User: The target is a helix-turn-helix transcriptional regulator from Paenibacillus: MLSLLVESGPETPTLQRESRAEIYVEQVIDFIEMNFSQKITIEDIAHLIGLNRSYLCSLFKQQMNISIQDYLIRYRMDMAAKMLGSTDLSIGDIARSVGYADPLLFSKMFKKVKGASPKHYRSATALT

The starting nanobody, numbered sequentially, is: EVQLVESGGGLVQAGGSLRLSCVASGIFYRFYYAAWYRQPPGNERDWVATIGIALTEYADSVKGRFTVSRDNAKNTLYLQMNSLEPEDTATYYCWDENRKIWGQGTLVTVSS

Co-folded model of the target and the binder:
Amino acid sequence: MLSLLVESGPETPTLQRESRAEIYVEQVIDFIEMNFSQKITIEDIAHLIGLNRSYLCSLFKQQMNISIQDYLIRYRMDMAAKMLGSTDLSIGDIARSVGYADPLLFSKMFKKVKGASPKHYRSATALT
Amino acid sequence: EVQLVESGGGLVQAGGSLRLSCVASGIFYRFYYAAWYRQPPGNERDWVATIGIALTEYADSVKGRFTVSRDNAKNTLYLQMNSLEPEDTATYYCWDENRKIWGQGTLVTVSS
Repeated sequence: MLSLLVESGPETPTLQRESRAEIYVEQVIDFIEMNFSQKITIEDIAHLIGLNRSYLCSLFKQQMNISIQDYLIRYRMDMAAKMLGSTDLSIGDIARSVGYADPLLFSKMFKKVKGASPKHYRSATALT
Repeated sequence: EVQLVESGGGLVQAGGSLRLSCVASGIFYRFYYAAWYRQPPGNERDWVATIGIALTEYADSVKGRFTVSRDNAKNTLYLQMNSLEPEDTATYYCWDENRKIWGQGTLVTVSS
């Protein structure tokens, strides 16, 4: 399904390059949304799309004003926040469900992104 | 340079509904972490709602009545406001967290 948007073709005029840039950006986003629970690397995404890693990173940052890595981190933390509010899963299970093997690293990043630890976030959401 | 322009404000009776739009200028634009704030007359700007990549959050005072959404194909952020109350009277601003830019605001007046 996501692969239907692979292969934008070779060099093109400036206007067509912007259209292709949007397609490449959408492919990165779709890949992240389909695979966020697994270990993924920027190299894997670049290889799948058939682009140079540095070019893909520059293109994504230019279009989105956020790096691919930061987008992935924020997506994972948003999904974790959903699970914290809607399930009884342990913090460790949620961490693994969003692609973090280490629950301590997950908790540190969650606090950095969401402003509260997973435990405190869950308590605040459950009381609503 | 990217600009955010809110629209959809106006006068509405209590209990009514209104949908605000925030349109981003630019060739390609996506809202990722964005928010609505409001400034009641004579008061500070208060947080209303935030839309992240996969999660939305609301201030307690608007939960169940307001819904934030986005349509990135149109570079637009929306705030649907239902069951409006006089205390919802304010100038409403959109905020793009990633780019650190504010819109210019749209006035909402809710009469009793």

Model: All structures and binding effects here are computational predictions, not laboratory measurements.

User: What does L55→R in the nanobody's CDR2 do?

Model: Predicted binding is sharply reduced. L55 rests against the target's D78 and K82, while the mutant has no reliable pose. A long, positive side chain may sit poorly beside K82. The starting design remains the parent.

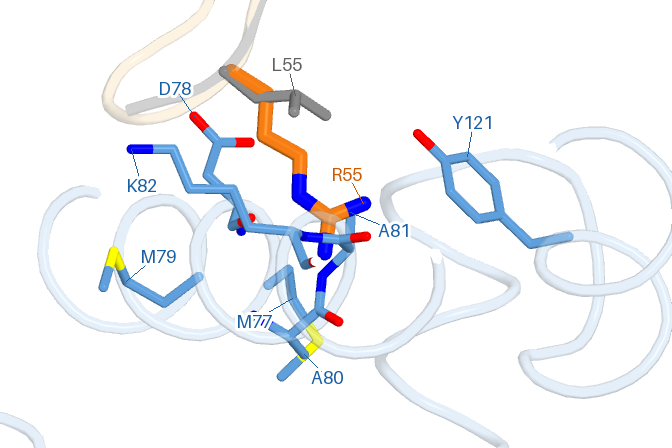
L55→R overlaid on the parent's pose near target D78 and K82, with the old side chain gray, the new orange and target residues blue. In every panel, a dashed line is a polar contact in that particular model; some don't hold up in repeat predictions, and the text doesn't count them.

User: What about I27→A, R30→Q and A54→N together?

Model: A large predicted loss, with no dependable pose. In CDR1, I27 has no steady contact, but R30 forms a salt bridge with target E26, which neutral glutamine cannot. A54 in CDR2 lies against target Y75. No single substitution can be blamed.

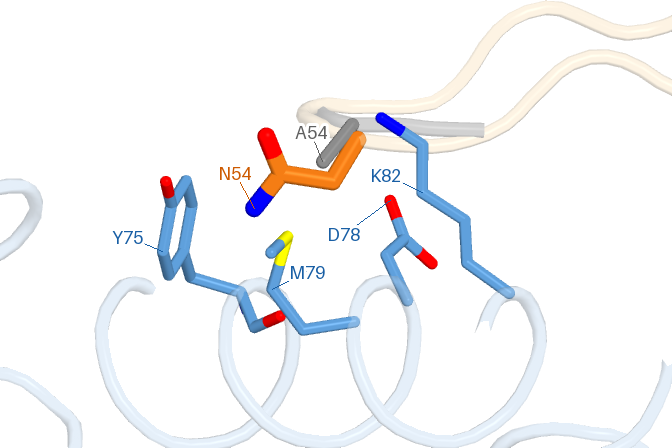
A54→N overlaid on the parent's pose, near target Y75, D78 and K82.

User: And F28→Y with Y33→H, both in CDR1?

Model: Predicted binding is improved, and this becomes the parent. Position 28 shifts from target E22 to E18 and Q63, polar neighbors that may suit a hydroxyl. H33 only grazes target R74, giving up the tyrosine's hydrogen bonds to D78 and K114, while binder A54 gains contact with target M79. The two effects cannot be separated.

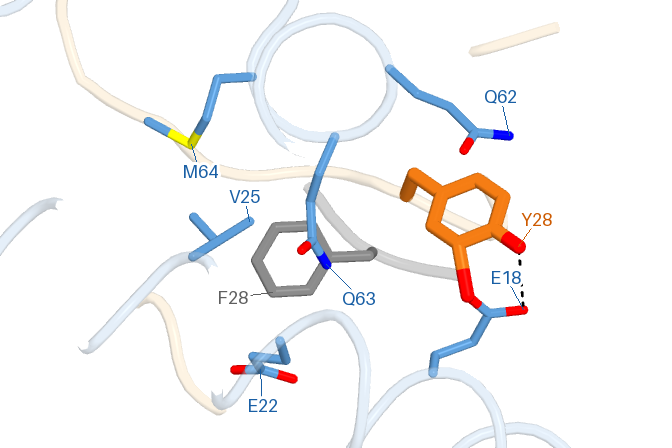
F28→Y with target E18, E22 and Q63.

User: How do G52→R, I53→L and L55→F fare in CDR2?

Model: They score far below the parent, and no pose is trustworthy. G52 just brushes target D78, so arginine may lack room. The other substitutions could also disturb the loop, where I53 nestles against target Y71, R74 and Y75.

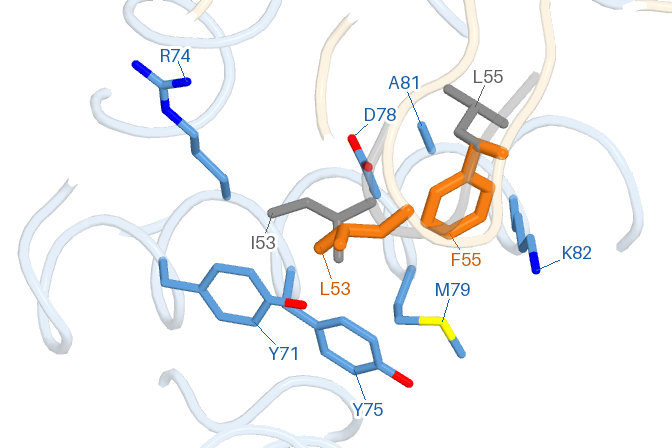
I53→L and L55→F overlaid on the parent's pose, near target Y71, Y75 and K82.

User: Next, R30→Y, Y32→F and L55→G?

Model: The combination is predicted to be strongly deleterious, and the pose becomes uncertain. It removes R30's charge opposite target E26, the Y32 hydroxyl that can bond to target M64's backbone, and the L55 side chain. Any of these might matter.

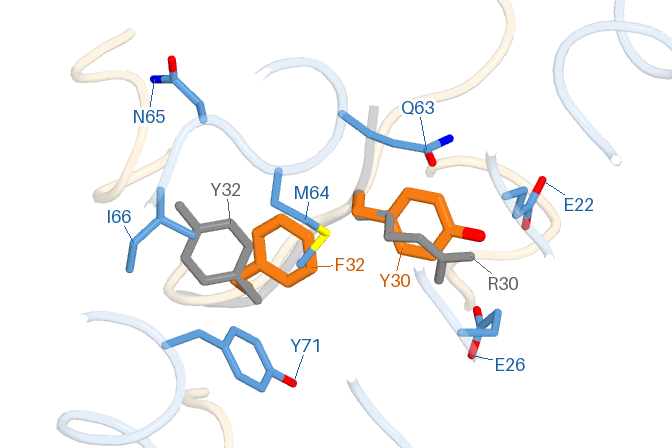
R30→Y and Y32→F overlaid on the parent's pose, near target E26 and M64.

User: What happens with N98→F in CDR3?

Model: It brings a predicted gain and is carried forward. Asparagine hydrogen-bonds to the target backbone at M64 and N65; phenylalanine instead lies against M64, I66, Y71 and R74. Covering this largely hydrophobic patch probably outweighs the lost bonds.

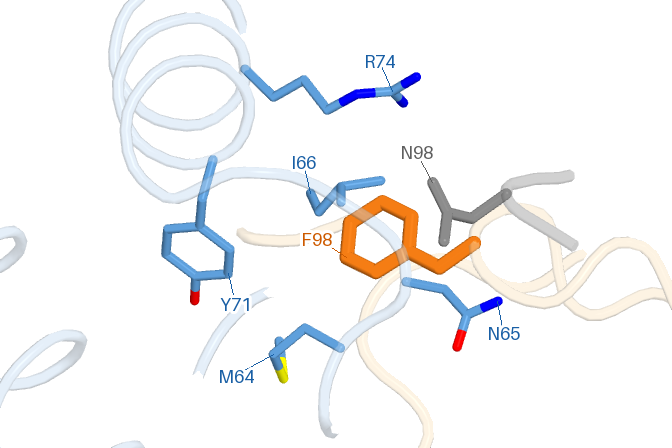
N98→F with target M64, I66, Y71 and R74.

User: And I53→W?

Model: Predicted binding is reduced. Tryptophan keeps isoleucine's contacts and adds a hydrogen bond to target Y71. However, binder A54 loses target Y75 and its backbone bond to K82, and binder L55 loses its backbone bond to target D78. Despite gains elsewhere, the bulky ring seems to unseat its neighbors.

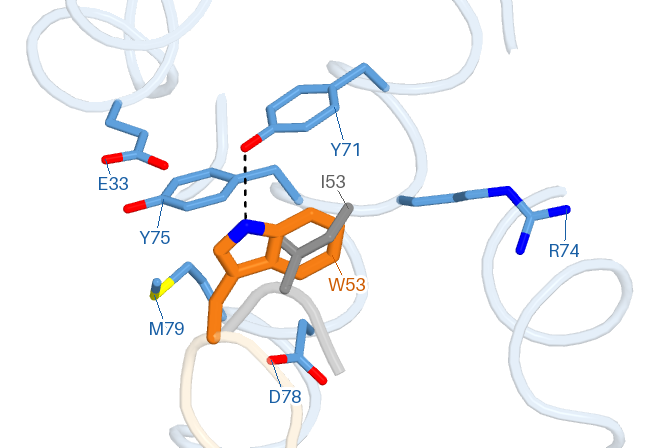
I53→W with target Y71, R74, Y75 and D78.

User: What of I27→T, H33→Y and A54→V?

Model: Predicted binding is essentially unchanged, so the parent stays. T27 also lacks a steady contact, and Y33 restores hydrogen bonds to target D78 and K114. V54 adds packing against D78, but the backbone bonds from binder 54 to K82 and binder 55 to D78 disappear. Gains and losses may cancel.

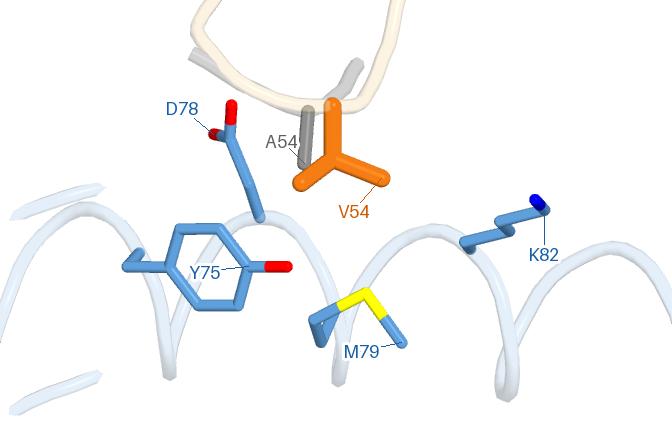
A54→V with target Y75, D78, M79 and K82.

User: How about L55→F, E57→P and F98→E?

Model: This mutant scores far below the parent. F55 reaches target A81 and K82 but loses the backbone bond to D78, and P57 gives up the hydrogen bond to target Y121. E98 forms a salt bridge with target R74 yet abandons the hydrophobic patch, a plausible but unisolated cause.

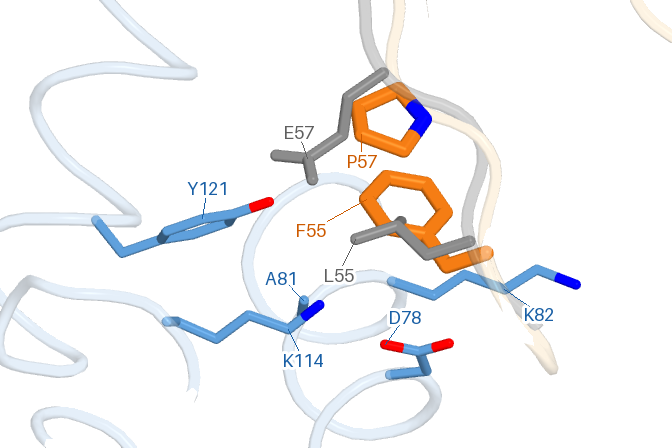
L55→F and E57→P with target D78, A81, K82 and Y121.

User: And L55→N alone?

Model: It is predicted to be deleterious. Asparagine touches target D78 and K82 and hydrogen-bonds to Y121, but lacks leucine's backbone bond to D78. Together with the arginine result, this suggests that position 55 prefers a nonpolar side chain.

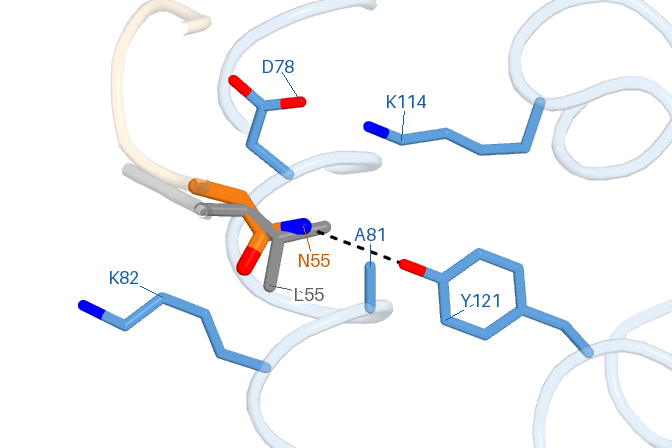
L55→N with target D78, K82 and Y121.

User: What do Y32→H, G52→V and A54→F give?

Model: A large predicted loss, with no credible pose. Y32 normally covers target I29 and M64, and histidine is smaller and more polar. The other two substitutions add bulk near target D78 and Y75, so crowding is also possible.

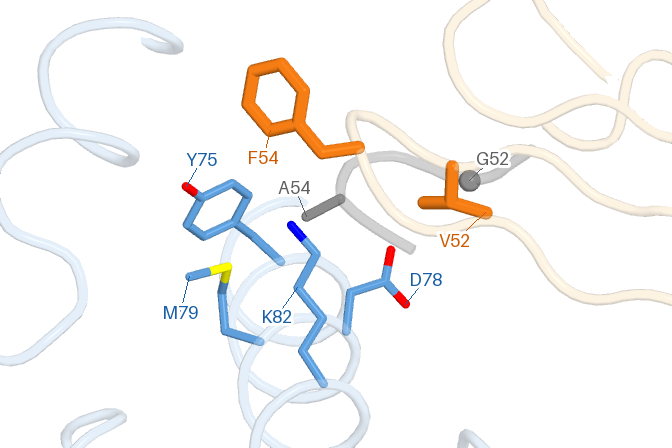
G52→V and A54→F overlaid on the parent's pose, near target Y75, D78 and M79.

User: And R30→K with A54→I?

Model: The pair is predicted to be neutral and is not kept. Lysine preserves the salt bridge to target E26. Isoleucine adds packing against target D78 but drops the backbone bond to K82, while binder L55 loses touch with D78.

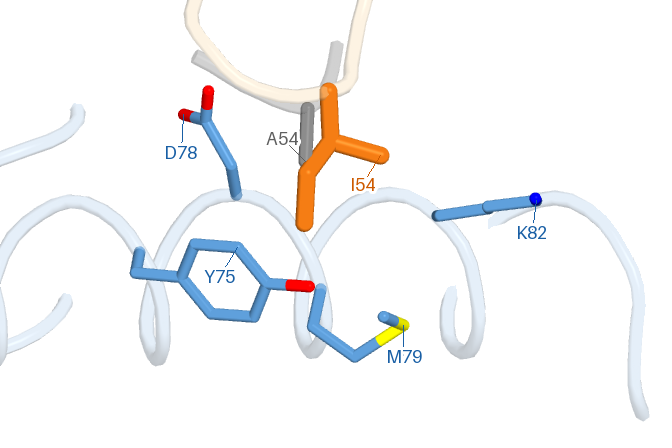
A54→I with target Y75, D78, M79 and K82.

User: What about Y28→G, G52→F and F98→T?

Model: Predicted binding falls steeply, and no pose is reliable. The mutant strips one ring from target E18 and E22 and another from the M64 patch, while adding a third beside D78. Their individual costs are unknown.

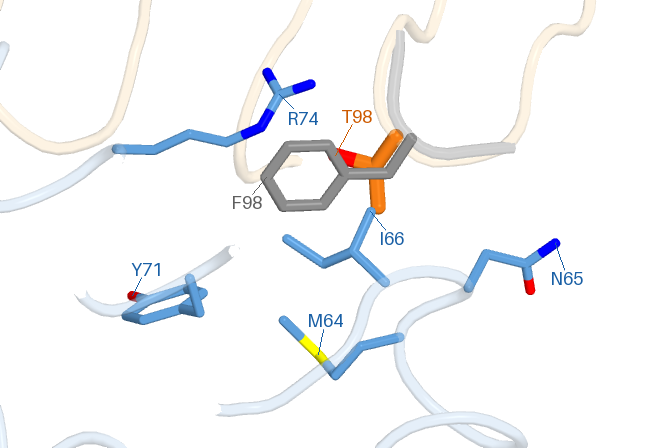
F98→T overlaid on the parent's pose, near target M64, I66 and Y71.

User: How do A54→V, L55→V and E97→D do?

Model: They score above the parent and replace it. V54 keeps target Y75 and M79 and adds packing on D78 and K82. V55 retains its backbone bond to D78 while reaching A81 and K82. In CDR3, E97 only skims target R74, whereas D97 forms a salt bridge with it, although binder K100's positive charge now lies near R74 too. Compact side chains may fit better, but the credit cannot be divided.

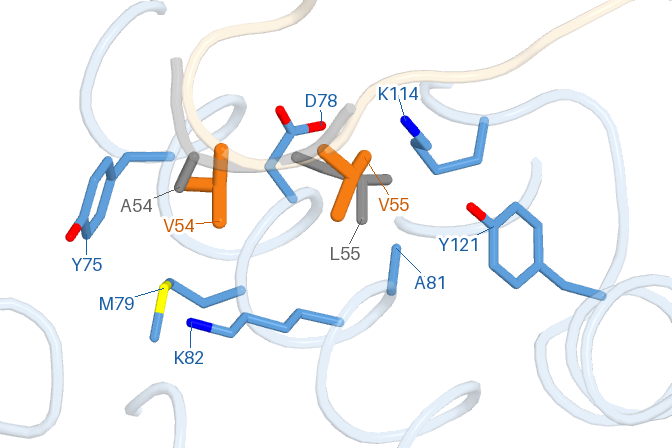
A54→V and L55→V with target Y75, D78, M79, A81 and K82.

User: And R30→K, H33→Y and R99→K?

Model: This set is predicted to be beneficial and becomes the parent. K30 keeps the salt bridge to target E26, and Y33 regains R74 packing and bonds to D78 and K114. K99 still bonds to target Q63's backbone but leaves N65, and binder V55 gains packing on target D78. The contacts do not establish which change helps.

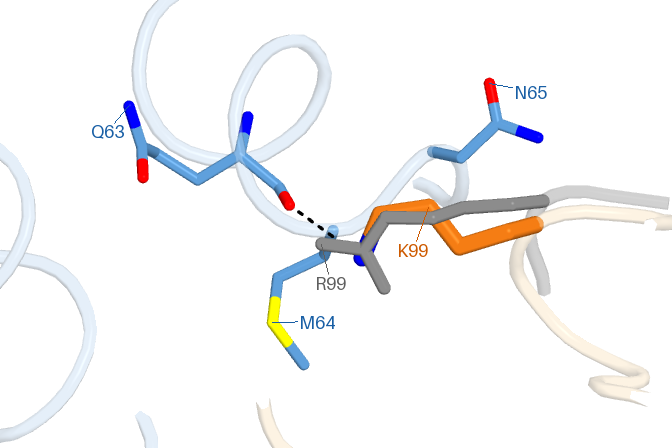
R99→K with target Q63, M64 and N65.

User: What does Y33→A do?

Model: Predicted binding is about the same, so Y33 stays. Alanine loses both hydrogen bonds and hardly reaches target R74. Those bonds evidently contribute little overall, which cautions against crediting tyrosine for the previous gain.

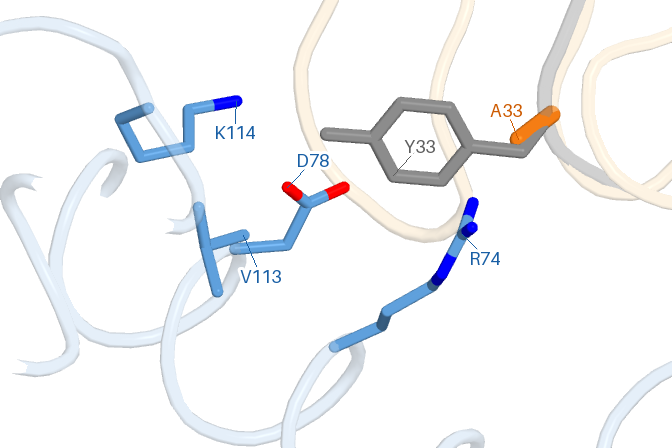
Y33→A with target R74, D78 and K114.

User: Which design is best, and what does this target want?

Model: The R30→K, H33→Y, R99→K mutant is best, scoring far above the start with a confidently predicted interface: EVQLVESGGGLVQAGGSLRLSCVASGIYYKFYYAAWYRQPPGNERDWVATIGIVVTEYADSVKGRFTVSRDNAKNTLYLQMNSLEPEDTATYYCWDDFKKIWGQGTLVTVSS

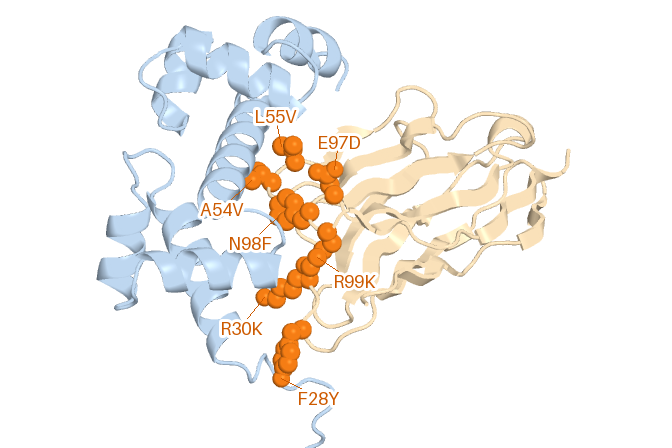
The final complex, target pale blue and binder pale orange, with side chains that differ from the start as orange spheres.

The predictions most clearly favor an aromatic residue at binder position 98, covering target M64, I66, Y71 and R74. They also favor moderate, nonpolar CDR2 side chains at 53, 54 and 55, lying along target Y71 to K82 with their backbone bonded to D78.

With support only from combined substitutions, they favor a positive residue at binder 30 facing target E26, aspartate at 97 facing R74, and E57 beside K114 and Y121. Tyrosines at binder 28 and 32 cover target E18/E22 and I29/M64, respectively, while position 33 is permissive.

They disfavor tryptophan at binder 53 and arginine or asparagine at 55. Enlarging G52 also looks risky, though it is never tested alone. Extra hydrogen bonds seem a poor trade when they unsettle the CDR2 backbone.